The binder covered a surface of dUTP diphosphatase made mostly of strands and their adjoining loops, where aromatic and aliphatic side chains lay among exposed backbone groups. The starting design, a 79-residue minibinder, met this surface with its first and third helices and nearby loops. Nothing was measured in the laboratory: every structure and outcome was a computed prediction.

Target sequence: MRIRYVKTRDVKDPSYGTKGSAGIDFFVPNDLDSFTVYPGNSILIPSGIKVELPDETALIAFNKSGVCTKQFLQVGACVVDSDYRGEIHLHVFNYSNQIQHVNKGQKLVQFLLLPYHQATLIPLLDADFSTTERGEGGFGSTGL

Starting binder sequence: MTLREGIIAYLRNLRRIARIVAGYPPPVVRAVRAEQRAARRVRRYLDEHGARGDAEQIRLFQDLGRAFDDFKAEVIRAL

Modelled complex:
Amino acid sequence: MRIRYVKTRDVKDPSYGTKGSAGIDFFVPNDLDSFTVYPGNSILIPSGIKVELPDETALIAFNKSGVCTKQFLQVGACVVDSDYRGEIHLHVFNYSNQIQHVNKGQKLVQFLLLPYHQATLIPLLDADFSTTERGEGGFGSTGL
Amino acid sequence: MTLREGIIAYLRNLRRIARIVAGYPPPVVRAVRAEQRAARRVRRYLDEHGARGDAEQIRLFQDLGRAFDDFKAEVIRAL
Repeated sequence: MRIRYVKTRDVKDPSYGTKGSAGIDFFVPNDLDSFTVYPGNSILIPSGIKVELPDETALIAFNKSGVCTKQFLQVGACVVDSDYRGEIHLHVFNYSNQIQHVNKGQKLVQFLLLPYHQATLIPLLDADFSTTERGEGGFGSTGL
Repeated sequence: MTLREGIIAYLRNLRRIARIVAGYPPPVVRAVRAEQRAARRVRRYLDEHGARGDAEQIRLFQDLGRAFDDFKAEVIRAL
């Protein structure tokens, strides 16, 4: 399974941190100065990355533990669908009462590649519908 | 955007994530639902109080962060 990607900004390549890591680290682009995240706010940071995901997969965003606990920054729930070709954005919440900074080159968010299933829906005529030993009996025992 | 606007978007995306993992093992499904509950508590706080930055706000977001990390751990076990 492969993810092909392009960089649209001066940014470190996305990478797994270790061989045992399930998550792909994404970095803040270097062509951006630090972001100020004011108390009571969240921001979207452009990642400088576009991806080609395998069919029936999605990228799901997760926290980097040190960022969340030490900087009071929560990563937003983010989904990248397999057909999305735009720039991925990194969402962070400042839930403290202090100004927080997100620095260029910072390892900010981790994405996991998740498989999912999308079924093909095939309409049938009644005459073609299959039966089983259970049949239509699933409701009868409960007083339907 | 404000924290309130952010948490609304967070919950919208979490519904999409819940659909993606609906066929995953029960511990994964339970973990994403626990995260939804934690995010809804944050939403209720922000609806009632606004973004005050007080100890309760911080605790609710840290609870959400723990639920988020628990969901991540369950996803990793299932992969």

Upon the change Tyr10→Leu, in the binder's first helix, the complex was predicted to form more readily. Tyrosine had rested on target Gly76, Ala77 and Phe93, and leucine kept Gly76 and Phe93. Binder Asn13 gained a hydrogen bond to the backbone of target Gly76, while binder Leu64 and Phe68 reached target Gln74 and Ala77, respectively. The benefit may therefore have come from how neighbouring residues settled. This candidate became the working design.

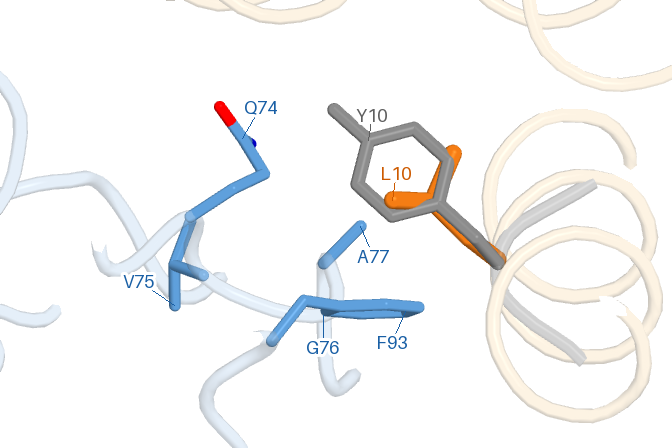
Tyr10→Leu beside target Gly76, Ala77 and Phe93, with the old side chain gray, the new one orange and target residues blue. In every panel, a dashed line is a polar contact in that particular model; some don't hold up in repeat predictions, and the text doesn't count them.

Once Ile7→Val, Phe61→Tyr and Lys72→Glu were made, the modelled grip was looser than that of the working design. Val7 lost a marginal contact with target Phe93, while Tyr61, in the third helix, kept target Gln74 and Tyr95. Glu72 still touched target Phe62 and hydrogen-bonded to Gln110, but no longer lay along Gln110 and Leu112. Binder Leu10 also lost its contacts, so thinner packing was a plausible cause.

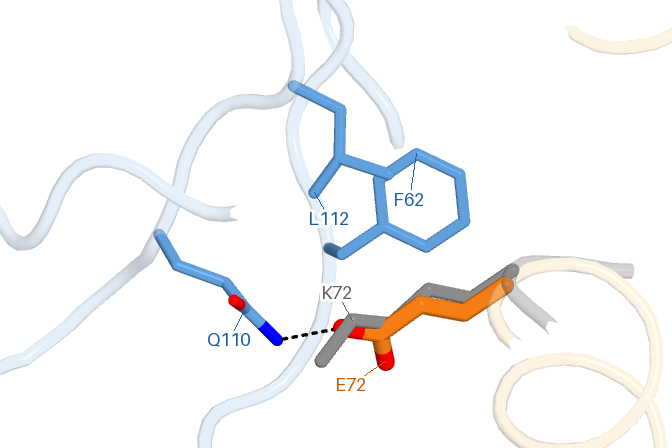
Lys72→Glu with target Phe62, Gln110 and Leu112.

In comparison with the working design, the candidate carrying Ile7→Gln, Ile17→Phe and Phe71→Tyr showed a large loss of predicted affinity. Binder Ile7 had grazed target Phe93, Ile17 had lain against target Ile60 and Val79, and Phe71 against target Phe62. Added bulk or polarity may have disturbed these nonpolar contacts, but the candidate could not be placed reliably enough to tell.

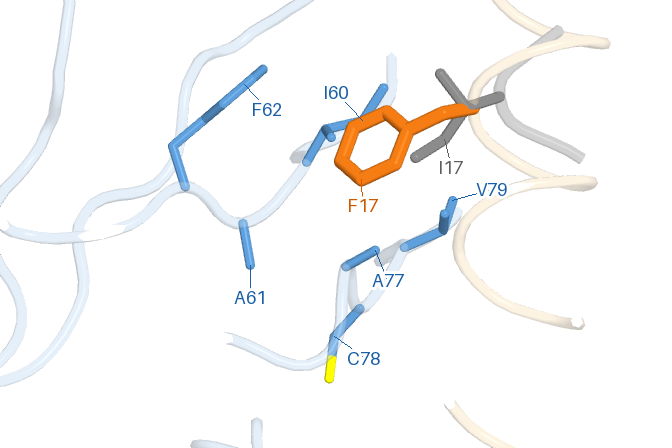
Ile17→Phe, overlaid on the earlier design's pose, near target Ile60, Ala77 and Val79.

For this binder, Tyr24→Arg with Phe61→Lys was predicted to hinder binding severely. Tyr24, in a binder loop, had hydrogen-bonded to the backbone of target Pro115, and Phe61 had leaned on target Gln74 and Tyr95. Both rings gave way to flexible, charged chains. No dependable arrangement emerged, leaving the cause uncertain.

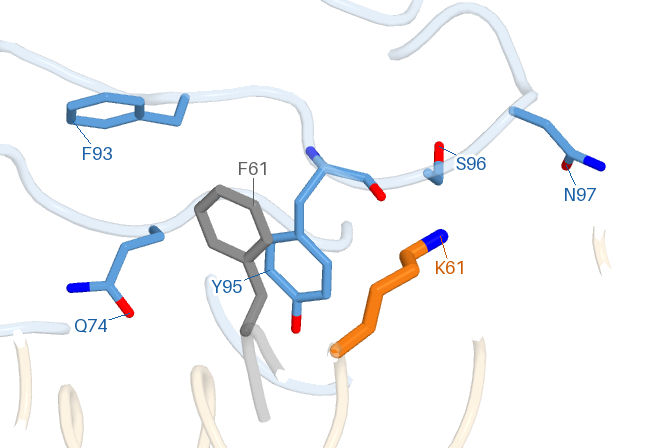
Phe61→Lys, overlaid on the earlier design's pose, near target Gln74, Phe93 and Tyr95.

The next candidate combined Ile7→Leu, Ile17→Leu and Ile58→Leu, and the computed verdict was destabilizing. Leu7 made firmer contact with target Phe93, but Leu17 kept only target Ile60, and Leu58 kept target Tyr95 while releasing Phe72 and Ser96. Since leucine and isoleucine are similar in size and hydrophobicity, side-chain shape probably mattered.

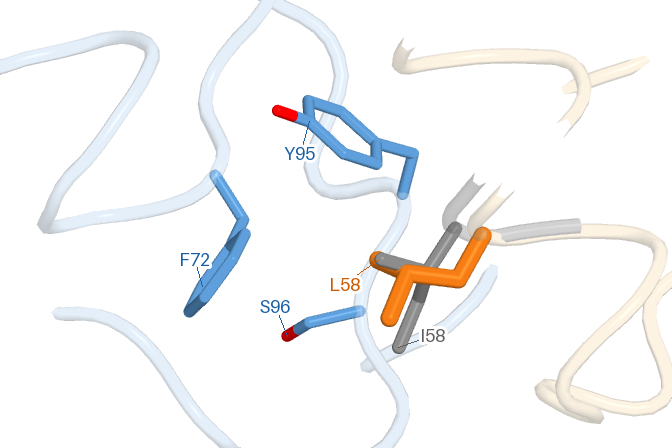
Ile58→Leu with target Phe72, Tyr95 and Ser96.

The binder with Leu3→Asn and Phe68→Met was a stronger predicted hit than the working design. Near the start of the first helix, Asn3 preserved leucine's backbone hydrogen bond to target Gly40 and its contact with Phe93. It also reached target Asn41 and bonded to the backbones of Ser42 and Asn94, a role well suited to a small amide. Met68 kept target Ala77 and exchanged Val75 for Phe62 and Asn63. Their separate contributions were unresolved, and both changes were carried forward.

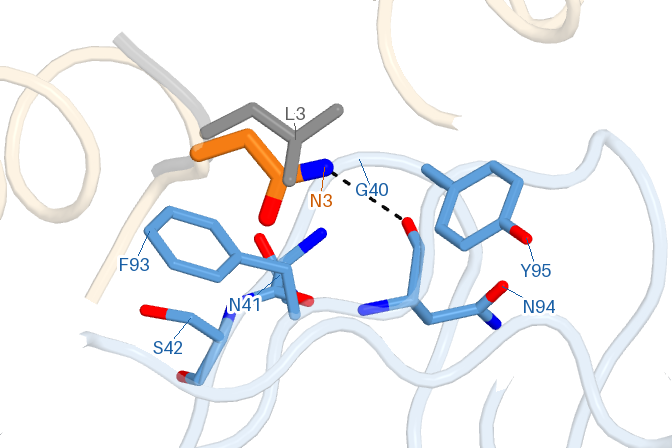
Leu3→Asn among target Gly40, Asn41, Ser42, Phe93 and Asn94.

Upon Arg16→Lys, Ile17→Lys and Phe61→Tyr, the complex was predicted to form much less readily. All three positions kept their partners, including the salt bridge from binder position 16 to target Asp81, although binder Asn13 lost its bond to the backbone of target Ala77. The contacts hardly explained so large a loss. One possibility was the cost of placing charged Lys17 against hydrophobic target Ile60 and Val79.

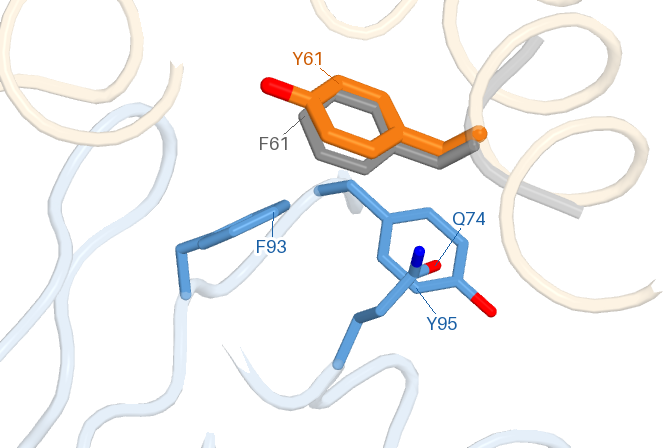
Phe61→Tyr with target Gln74, Phe93 and Tyr95.

With Asn3→Thr, Ile17→Phe and Leu79→Arg in place, the expected grip was far looser. Thr3 engaged only target Gly40, giving up asparagine's bonds to Ser42 and Asn94. Phe17 added target Ala77 to isoleucine's partners, and the terminal Arg79 traded contact with target Pro115 for a bond to the Leu113 backbone. Both ends of the binder thus lost contacts that the new ones apparently did not replace.

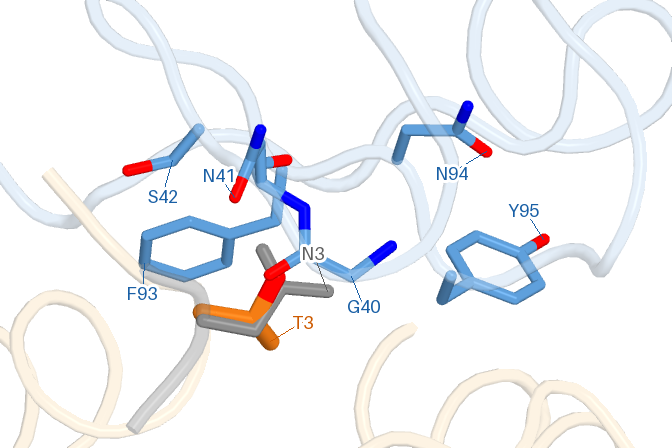
Asn3→Thr near target Gly40, Ser42 and Asn94.

Relative to the working design, the candidate carrying Arg16→Gln showed essentially no change in predicted affinity. Glutamine still lay against target Val79 and replaced the salt bridge to target Asp81 with a hydrogen bond, suggesting that a neutral donor sufficed here. Arginine was retained.

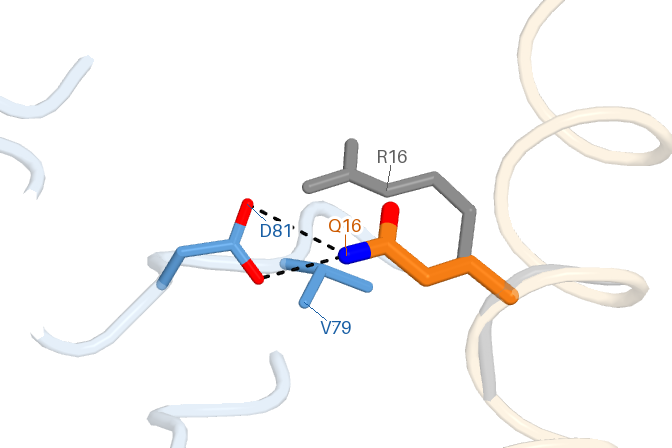
Arg16→Gln with target Val79 and Asp81.

Val21→Ile, in the first helix, was neutral for modelled binding. Both side chains only brushed target Leu114, so the extra carbon seemed to find little to engage. Valine stayed.

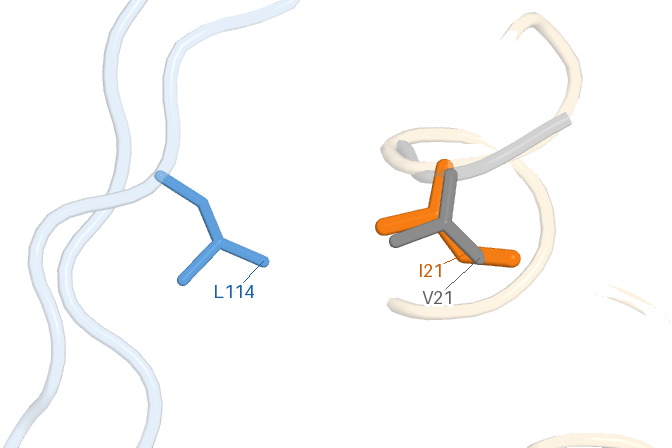
Val21→Ile beside target Leu114.

Asn3→Met and Val21→Tyr were then combined, and the prediction was strongly destabilizing. Met3 kept the main-chain bond to target Gly40 but, lacking an amide, lost those to Ser42 and Asn94. Tyr21 reached target Ile60 and Leu114, while binder Ile58 left target Phe72 and binder Met68 left target Asn63. The lost bonds, a shift imposed by the ring, or both could have been responsible.

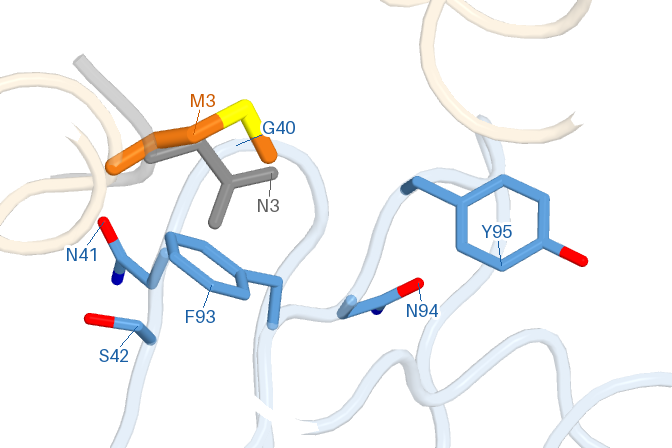
Asn3→Met near target Gly40, Ser42, Phe93 and Asn94.

The binder with Leu10→Ile, Ile17→Trp and Phe61→Met was a much weaker predicted hit. Ile10 lost target Ala77 and Phe93, Trp17 lost target Val79 despite its size, and Met61 lost target Gln74. Binder Asn3 and Gln57 each also dropped a hydrogen bond to the target backbone, which suggested a poorer fit across both helices.

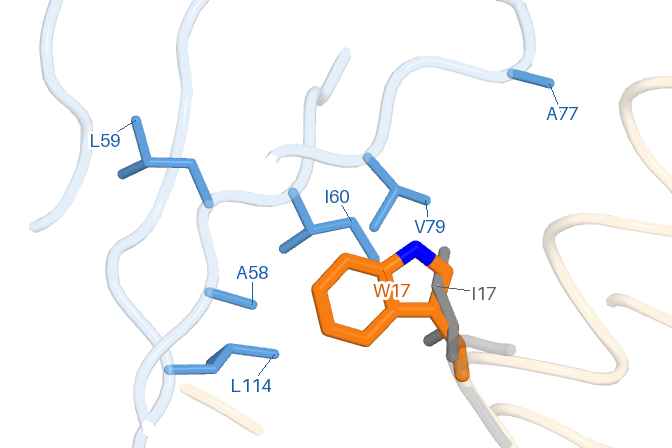
Ile17→Trp near target Ile60, Val79 and Leu114.

Upon Leu10→Tyr and Lys72→His, the complex was predicted to form about as readily as before. Tyr10 touched target Gly76, Ala77 and Phe93, as leucine by then did. His72 kept target Phe62 and Leu112 but lost the bond to Gln110. That bond seemed dispensable, unless the two changes offset each other. Neither was adopted.

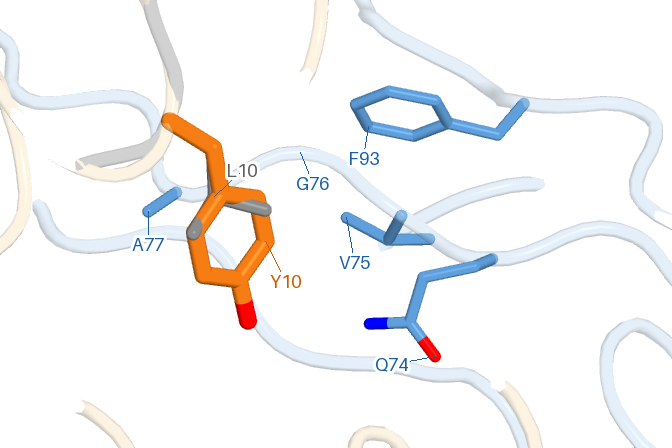
Leu10→Tyr with target Gly76, Ala77 and Phe93.

Once Ala9→Arg, Leu10→Tyr and Phe61→Trp were made, the modelled grip was tighter than that of the working design. Arg9 reached target Leu44 from a first-helix position that had lacked any lasting contact. Tyr10 kept leucine's partners, and Trp61 kept target Gln74, Phe93 and Tyr95, perhaps covering them more fully with its larger ring. No single change could be credited, and all three entered the working design.

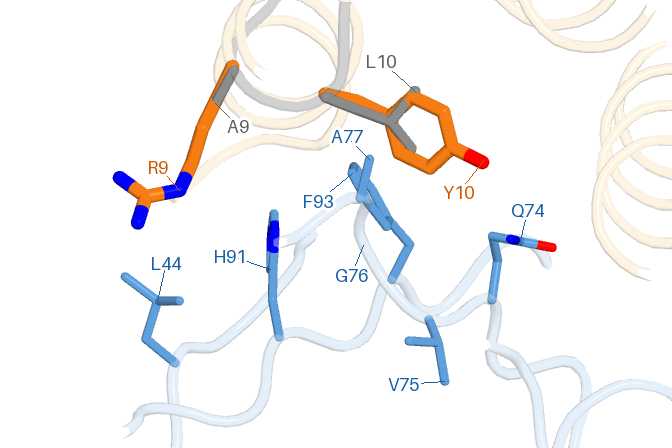
Leu10→Tyr and Ala9→Arg near target Leu44, Gly76, Ala77 and Phe93.

Compared with this working design, the candidate carrying Leu64→Tyr and Gly65→Ser showed a loss of predicted affinity. In the third helix, Tyr64 touched target Gln74 as leucine had, and Ser65, like glycine, only skimmed target Asn63 and Gln74. The contacts did not explain the decline.

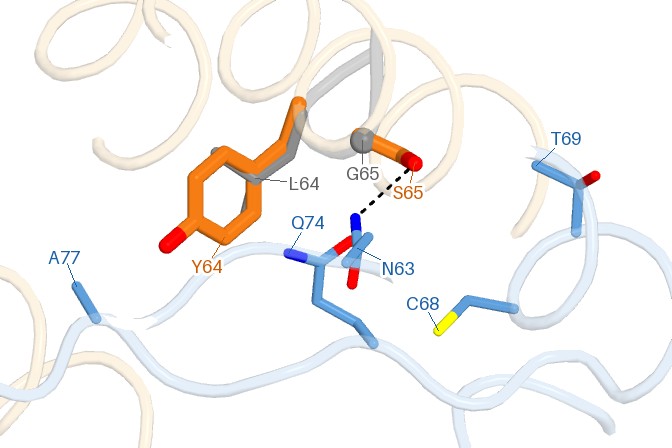
Gly65→Ser and Leu64→Tyr near target Asn63 and Gln74.

Together, Ile7→Phe, Arg16→Tyr and Gln62→Tyr were predicted to hinder binding. Phe7 settled against target Phe93, and Tyr16 kept target Val79 while hydrogen-bonding to Asp81. Tyr62 only grazed target Tyr95, on which glutamine had rested, and binder Ile58 left target Phe72. Since the salt bridge had earlier appeared expendable, this loosening of the third helix was a plausible explanation.

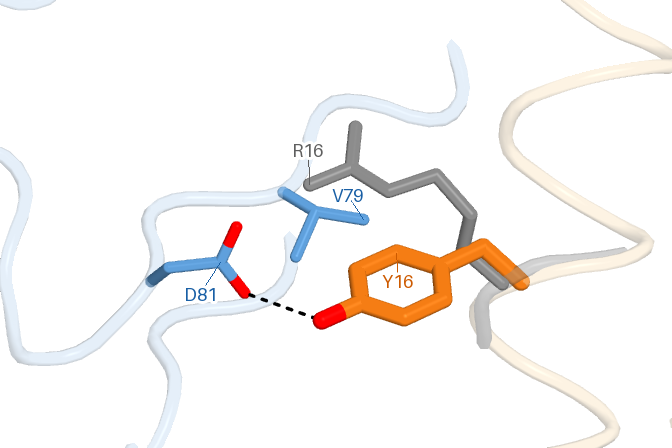
Arg16→Tyr with target Val79 and Asp81.

For Ile20→Val, in the first helix, the computed verdict was neutral. The shorter side chain kept target Tyr116 and exchanged Val79 for Ala58, apparently an even trade of small nonpolar contacts. Isoleucine was retained.

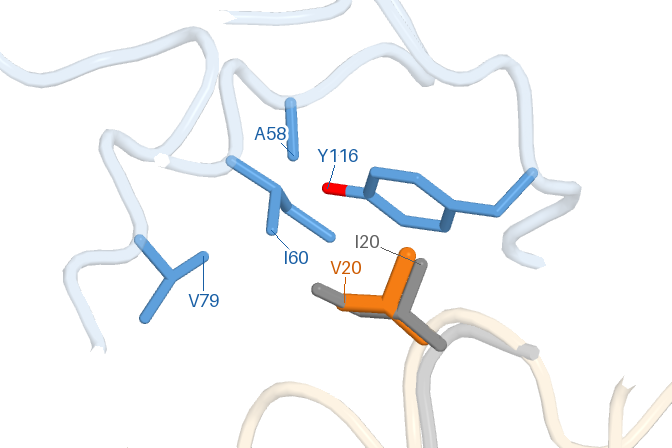
Ile20→Val among target Ala58, Val79 and Tyr116.

The best design overall carried Leu3→Asn, Ala9→Arg, Phe61→Trp and Phe68→Met, with position 10 back at its original tyrosine. Its interface was confidently modelled, and its predicted binding was far better than that of the starting design.

Final binder sequence: MTNREGIIRYLRNLRRIARIVAGYPPPVVRAVRAEQRAARRVRRYLDEHGARGDAEQIRLWQDLGRAMDDFKAEVIRAL

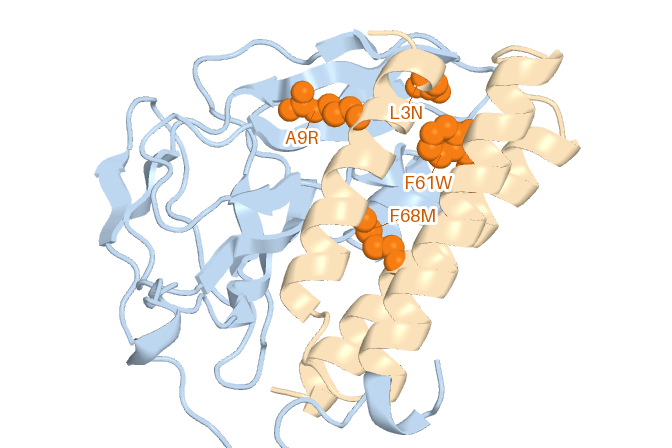
The final complex, with the target pale blue, the binder pale orange and side chains that differ from the start as orange spheres.

Taken together, the predictions favoured a binder that paired hydrogen bonds to the target backbone with well-fitted hydrophobic packing. They favoured asparagine at binder position 3, facing the backbones of target Ser42 and Asn94, and isoleucine at positions 17 and 58, against target Ile60 and Val79 and target Phe72 and Tyr95, respectively. The best design also placed tryptophan at 61 over target Gln74, Phe93 and Tyr95, methionine at 68 on target Phe62, and arginine at 9 on target Leu44. Position 10 accepted leucine or tyrosine, position 16 arginine or glutamine, and positions 20 and 21 valine or isoleucine.

The predictions argued against threonine or methionine at binder position 3, aromatic residues, lysine or leucine at 17, tyrosine, lysine or methionine at 61, and glutamate at 72. These preferences remained tentative, because each of those substitutions was tried only alongside other changes.